Student: The target is a PD-(D/E)XK endonuclease-like domain-containing protein from Vibrio, possibly just one domain of it. Its site combines helices, strands and loops, including the C-terminal tail.

Target sequence: MRTATKTYPFSASQFVTWGTHRSISQRIKGIIEHHAHHIAVSRYQLQSVPQPQNVYSWLNNENMPSVVRLATLAKSEENIAFLFRDLNLYGRIDQMYQYDGTFFLVDTKSHASPTFSDQLQLSFYSFILSRLGYRMAPAAFVRSCCGNQVHYEEVDIIPHDAMSEIIGEVE

The starting design is a 65-residue minibinder with two helices: MRRRRTRKEQEDIDEFIEAFAEVLEEYRERYERYLREGREPSEEFLRNLRFMELFLRRLRRWAAR

Predicted complex (target, then binder):
Amino acid sequence: MRTATKTYPFSASQFVTWGTHRSISQRIKGIIEHHAHHIAVSRYQLQSVPQPQNVYSWLNNENMPSVVRLATLAKSEENIAFLFRDLNLYGRIDQMYQYDGTFFLVDTKSHASPTFSDQLQLSFYSFILSRLGYRMAPAAFVRSCCGNQVHYEEVDIIPHDAMSEIIGEVE
Amino acid sequence: MRRRRTRKEQEDIDEFIEAFAEVLEEYRERYERYLREGREPSEEFLRNLRFMELFLRRLRRWAAR
């Protein structure tokens, strides 16, 4: 029998957007900053030499954690998807890095500090990536582009078994 | 194995849940309007409404413990 399973598309941005309020100008700024960061990290990897302290000077005002500075860029602005039960979970990640065999996410936001919505979004991506076979770190970073400087702040990833329960379970 | 949440972490979760619940109520009002007008909502609208109801219930359960 053909197994064209009835599935329901569900993106991380849909439910995160439902829990947040953003102005049109904040949305446009976010798009511009994501694109600029994608170009910058792509150029860094093309020039990559293990001297990360000096490489980041061209990003100006970057307060990049050592682990991000030393990691290898694995994905940037890429779509991910995983069929989980009857849900086709999908999203577009900002950046994923690899350090010492473990992967972690960096997500660029225009607000000053991480929110639960940010944590939930990153935890959703981490869940998808874990199901795709990546060994995901228990933490990720929010890269805040607020004001003159870029600030990274670490956020905990909701454990994948808890995310499984939140996203859906058979009753 | 389970970590305690700080007061701020719990407050952030609660704020998200409250905001999500407000959006869900807006969707419910739109659904009721469809019914009053004799119009059929789109498949996408019904899917989103159903998922929002289930997700909010599960998120509240997780947030409580």

Tutor: Every structure and binding effect we discuss is predicted by computation, not measured in a laboratory.

Student: Binder F51 rests on target F10 and L87, and binder M52 on target W18. If F to D at position 51 and M to T at position 52 were the only differences, would predicted binding remain the same?

Tutor: No, it would decrease sharply. T52 still meets target W18, but D51 has no lasting partner. A carboxylate probably suits that nonpolar patch poorly, though the mutations aren't tested separately. The starting design remains the parent sequence, on which candidates are built.

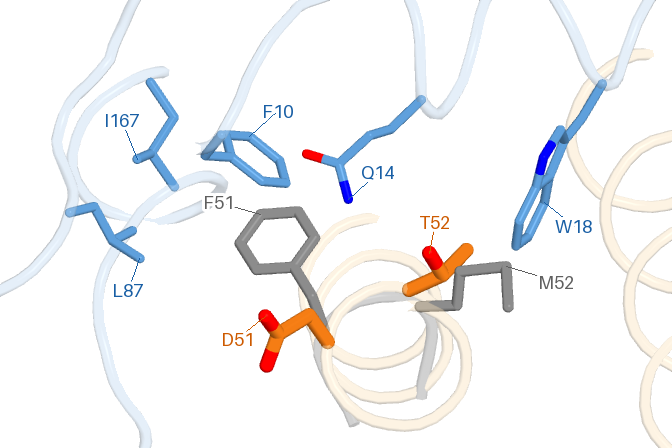
F to D at position 51 and M to T at position 52 near target F10, W18 and L87, with old side chains gray, new ones orange and target residues blue. These views use one predicted model apiece and draw its polar contacts as dashes; a bond that most other predictions lack is treated as absent in the text.

Student: Binder Y27 only grazes target W18. How's predicted binding affected by Y to W at position 27?

Tutor: It isn't, really. The larger ring finds no steady contact, which suggests a peripheral position. The parent sequence stays.

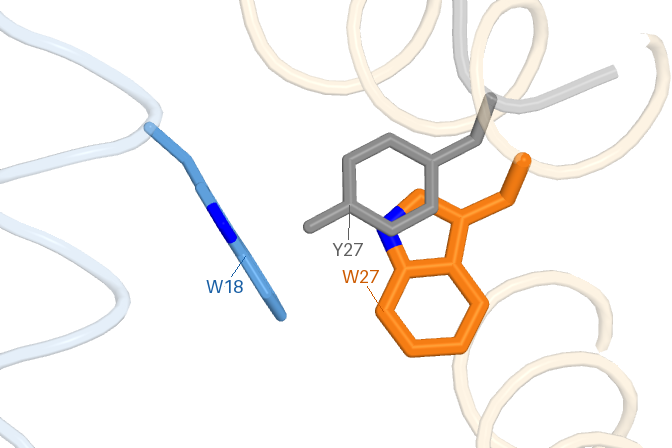
Y to W at position 27, beside target W18.

Student: Binder N48 touches target W18, and binder L59 lies against target F116 and I166. So if I introduce N to F at position 48 and L to A at position 59, does predicted binding go down?

Tutor: Yes, it drops steeply, and the binder can't be placed reliably. Phenylalanine may crowd the tryptophan, or alanine may leave a hollow.

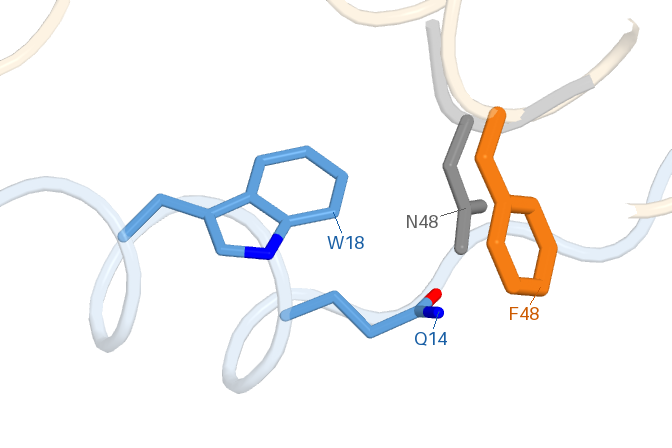
N to F at position 48, overlaid on the earlier pose near target Q14 and W18.

Student: In the binder's first helix, A19 sits on target G19, and V23 on target W18. Is the candidate with A to G at position 19 and V to S at position 23 expected to bind worse?

Tutor: No, better, and it becomes the parent sequence. S23 hydrogen bonds to the backbone of target W18, while the new glycine only brushes the surface. Binder F16 gains target T20, and binder F20 gains target G19. Smaller side chains may let the helix settle closer, but neither mutation can be credited alone.

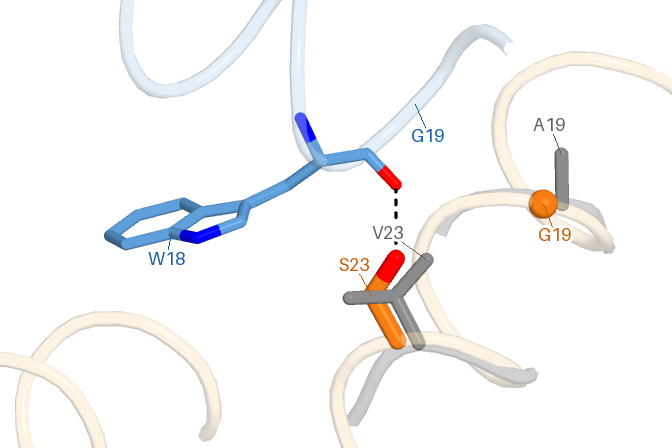
A to G at position 19 and V to S at position 23, with target W18 and G19.

Student: Binder F20 now nestles among target F15, W18 and G19. Would you keep the candidate with F to Y at position 20 or drop it?

Tutor: Drop it; predicted binding suffers. Tyrosine retains target W18 and G19 but loses F15, perhaps because the ring shifts to accommodate its hydroxyl.

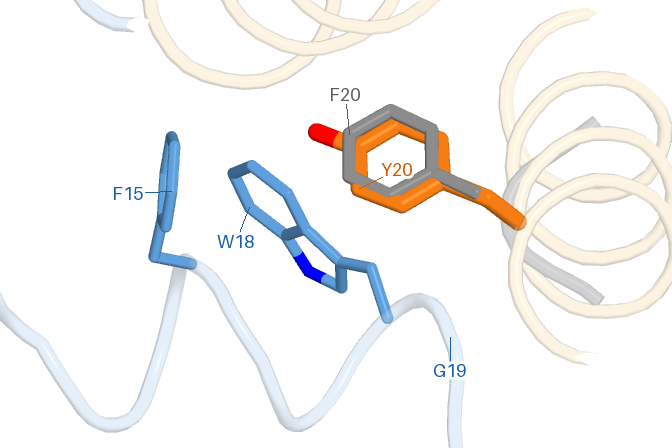
F to Y at position 20, among target F15, W18 and G19.

Student: Binder E22 skims target H21. If E to D at position 22 were the only difference from the parent sequence, would modelled binding remain the same?

Tutor: Yes, about the same, so it isn't adopted. D22 has no stable contact, though binder K8 gains a hydrogen bond to the backbone of target P114. The glancing histidine contact probably contributes little.

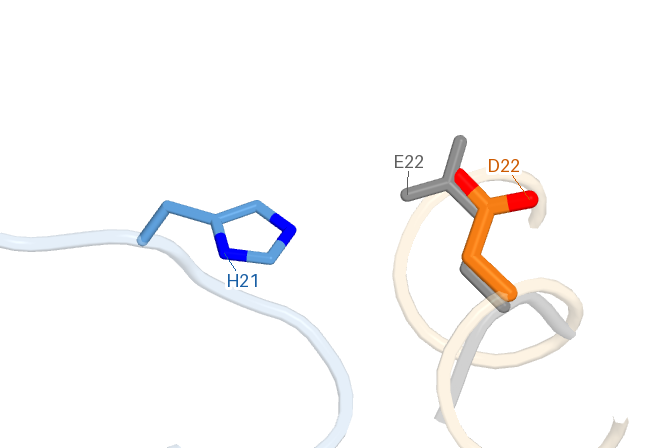
E to D at position 22, near target H21.

Student: Binder F16 is surrounded by target F15, G19, T20, F116, S117 and L120, while binder L59 meets target F116 and I166. How's predicted binding affected by F to A at position 16 with L to F at position 59?

Tutor: Very negatively, with no trustworthy arrangement of the complex. Alanine probably empties a pocket, and the ring at 59 may add crowding.

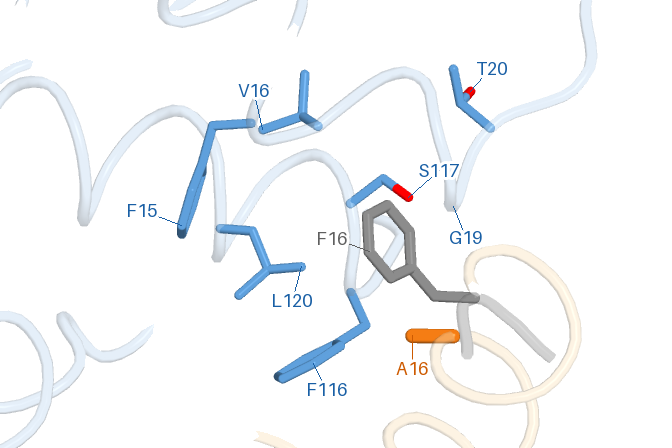
F to A at position 16, with target F15, G19, F116 and L120.

Student: Binder I13 leans on target F116, beside the pocket holding binder F16. So if I introduce I to V at position 13 and F to N at position 16, does computed binding go down?

Tutor: Yes, it drops a long way. V13 still touches target F116, but N16 keeps only target F116 and S117. New contacts from binder D12 to target T115 and F116 don't compensate. Losing the buried ring is the likelier cause, although it isn't isolated.

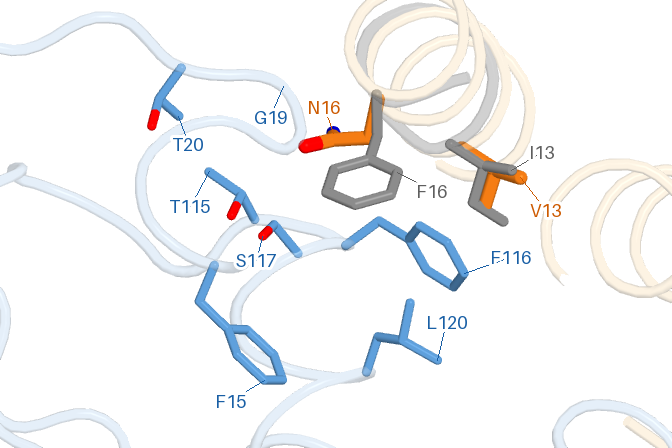
F to N at position 16 and I to V at position 13, near target F15, F116, S117 and L120.

Student: Binder R58 lies along target I166 and G168 and hydrogen bonds to the backbone of I167 and E169. Is the candidate with R to W at position 58 predicted to bind worse?

Tutor: Yes, much worse. Tryptophan touches target I166 and hydrogen bonds to E165, but those backbone bonds vanish, as does one from binder R50 to target V170. Binder F20 and F51 also lose some packing. Arginine's flexible reach and multiple donors seem better suited to the tail.

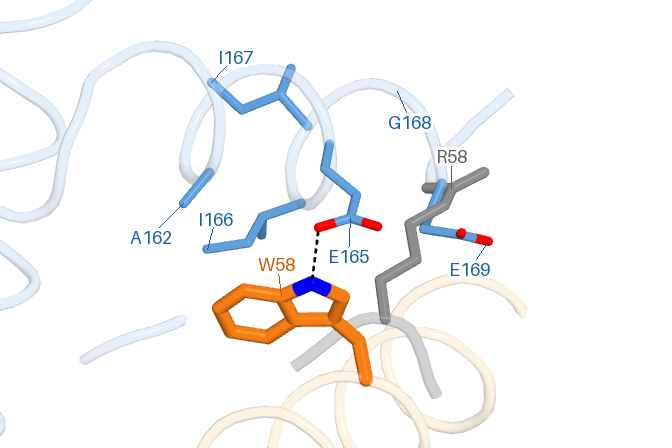
R to W at position 58, alongside target E165 through E169.

Student: Back to binder F16 in its pocket and L59 on target F116 and I166. Would you keep or drop the candidate with F to M at position 16 and L to Y at position 59?

Tutor: Drop it; predicted binding suffers badly, and its placement is uncertain. Methionine may not replace a flat ring, and tyrosine may be too bulky. Either could be responsible.

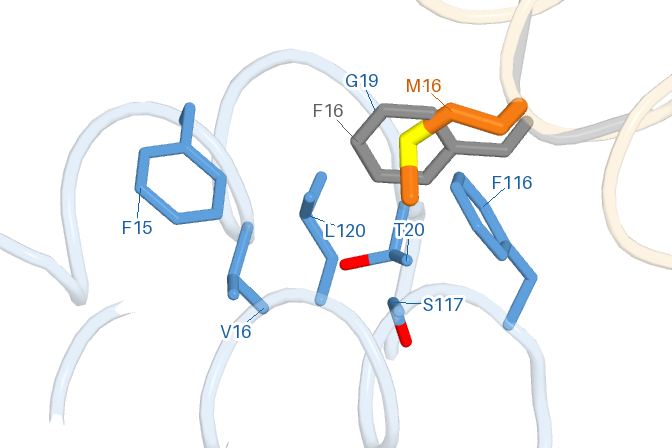
F to M at position 16, superimposed on the earlier pose among target F15, F116 and L120.

Student: Binder R50 touches target V170 and bonds to its backbone. If R to N at position 50 were the only difference, would predicted binding remain the same?

Tutor: Yes, roughly, and the parent sequence stands. N50 makes no persistent contact, while binder R58 gains packing against target E169. That may compensate, or the lost bond may be worth little in competition with water.

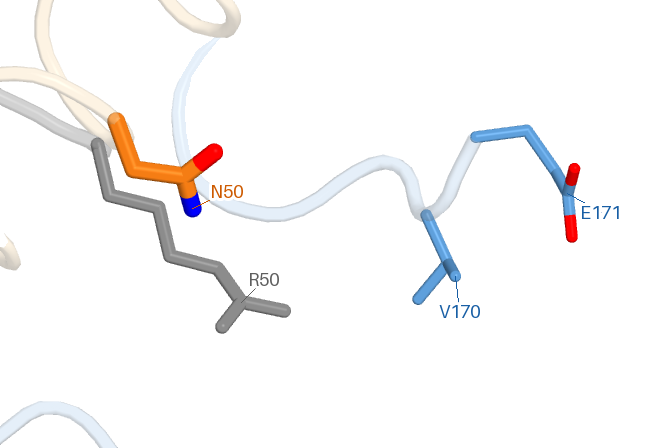
R to N at position 50, near target V170 and E171.

Student: How's modelled binding affected by L to R at position 59 alone, where leucine meets target F116 and I166?

Tutor: Negatively, by a wide margin, and no dependable binding geometry emerges. This isolates position 59: a long, charged side chain probably can't be accommodated against those nonpolar residues.

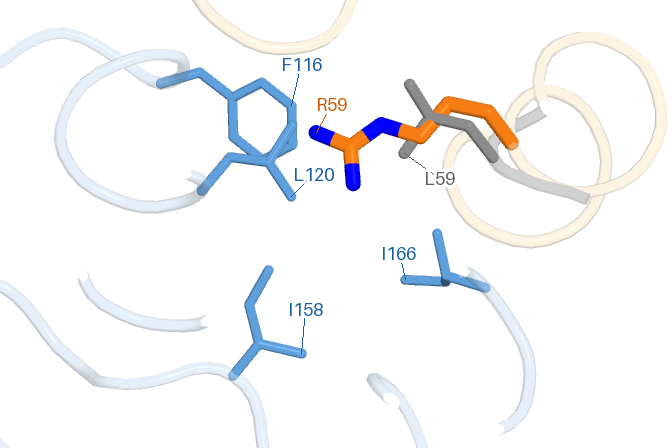
L to R at position 59, laid over the earlier pose with target F116, L120, I158 and I166.

Student: Binder N48 adjoins target W18. So if I introduce N to T at position 48, does predicted binding go down?

Tutor: No, it holds steady, and the parent sequence keeps asparagine. Threonine also touches target W18, though binder R50 loses its backbone bond to target V170. Another small polar residue apparently serves equally well.

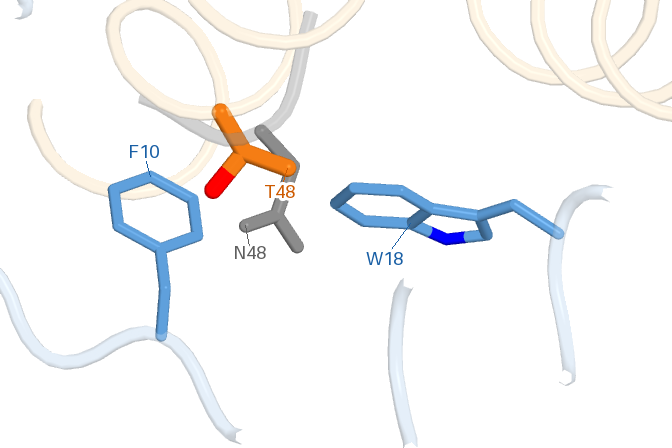
N to T at position 48, beside target F10 and W18.

Student: Binder I13 and L59 both press against target F116, with the leucine also reaching target I166. Is the candidate with I to R at position 13 and L to E at position 59 expected to bind worse?

Tutor: Yes, far worse, and where it would sit is unclear. Both mutations put charge against a nonpolar surface, which is probably costly, though their separate effects are unknown.

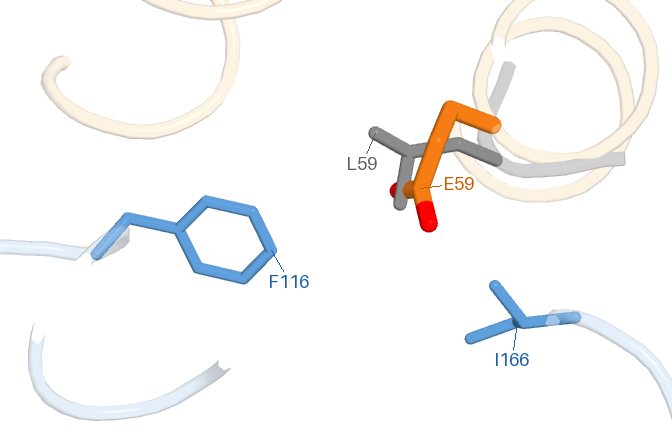
L to E at position 59, mapped onto the earlier pose beside target F116 and I166.

Student: Binder M52 rests on target W18. Would you keep the candidate with M to F at position 52 or drop it?

Tutor: Drop it; predicted binding suffers. Phenylalanine still meets that tryptophan, so the contacts don't explain the loss. Flexible methionine may simply fit more comfortably.

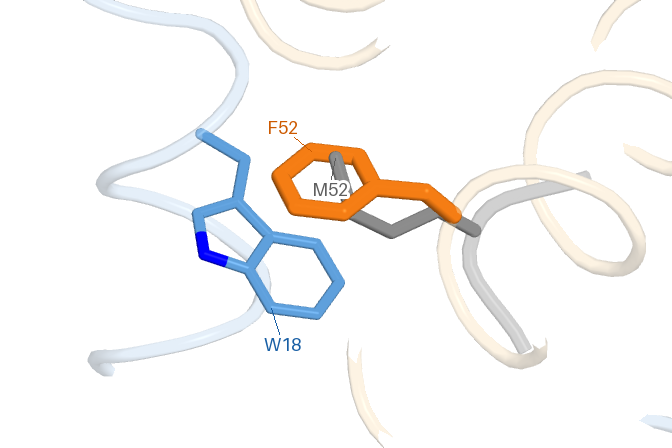
M to F at position 52, against target W18.

Student: Binder I13 contacts target F116, and binder F55 contacts target F15 and I166. If I to Y at position 13 and F to K at position 55 were the only differences, would predicted binding remain the same?

Tutor: No, it would decrease greatly, leaving no convincing bound structure. Burying lysine's charge is a plausible cause, though tyrosine's bulk could contribute.

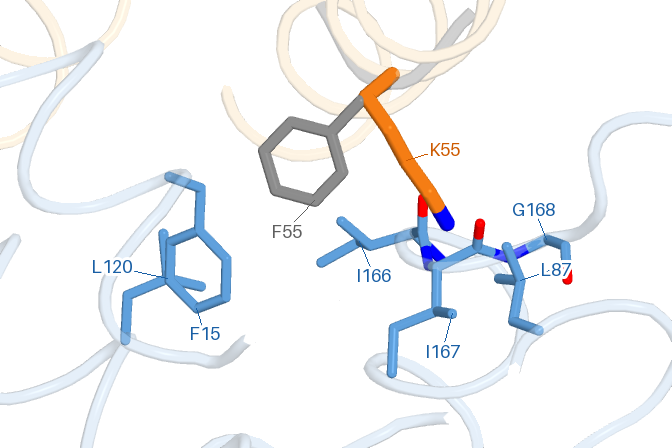
F to K at position 55, overlaid on the earlier pose near target F15, L87, L120 and I166.

Student: How's predicted binding affected by F to I at position 55 alone, replacing that ring on target F15 and I166?

Tutor: Positively, making this the parent sequence. I55 keeps target F15 and trades I166 for F10, while binder L59 loses target F116. A compact, branched hydrophobic side chain may fit this space better.

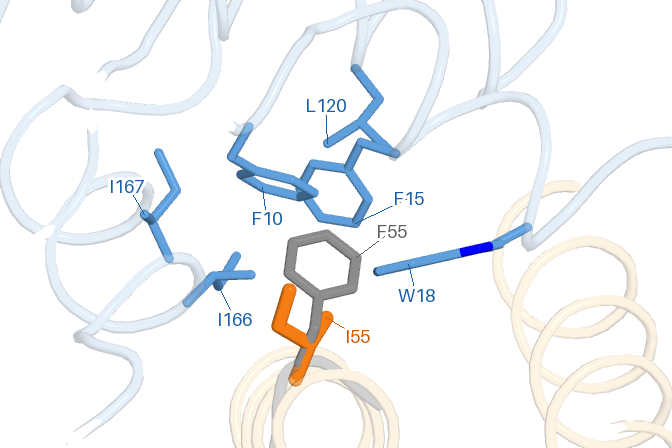
F to I at position 55, among target F10, F15 and I166.

Student: Which design comes out best overall?

Tutor: The one carrying A to G at position 19, V to S at position 23 and F to I at position 55. It is predicted to bind far better than the start, with a confidently modelled interface.

Its sequence is: MRRRRTRKEQEDIDEFIEGFAESLEEYRERYERYLREGREPSEEFLRNLRFMELILRRLRRWAAR

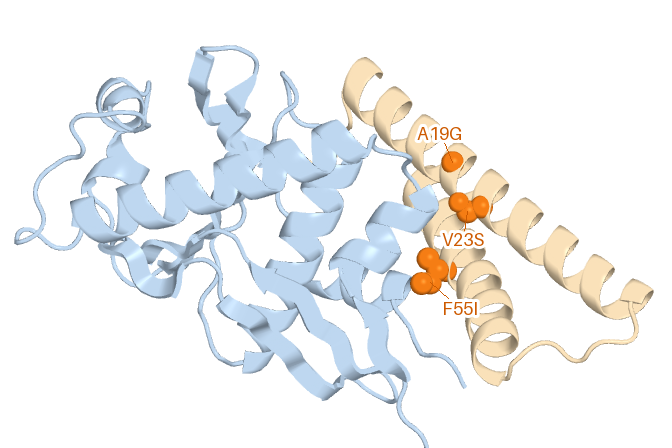
The whole final complex, with the target pale blue, the binder pale orange and side chains that differ from the start as orange spheres.

Student: So what does this target want from a binder?

Tutor: The predictions favor a closely fitted nonpolar core. On the first helix, that means phenylalanine at 16, between target F15, F116 and L120, and at 20, against target F15 and W18. Glycine at 19 and serine at 23 are favored as a pair, with serine bonding to the target backbone.

On the second helix, they favor F51 on target F10 and L87, flexible M52 on target W18, branched I55 on target F10 and F15, and L59 on target I166. Arginine at 58 holds the backbone of the target's tail. Binder W62 covers target F116, I158 and I166, but its importance is untested.

Binder positions 22, 27, 48 and 50 tolerate the single mutations tried. The predictions argue against charge at 59, tyrosine at 20, phenylalanine at 52 and tryptophan at 58. Less directly, the paired mutations warn against removing the ring at 16 or placing charge at 51 or 55.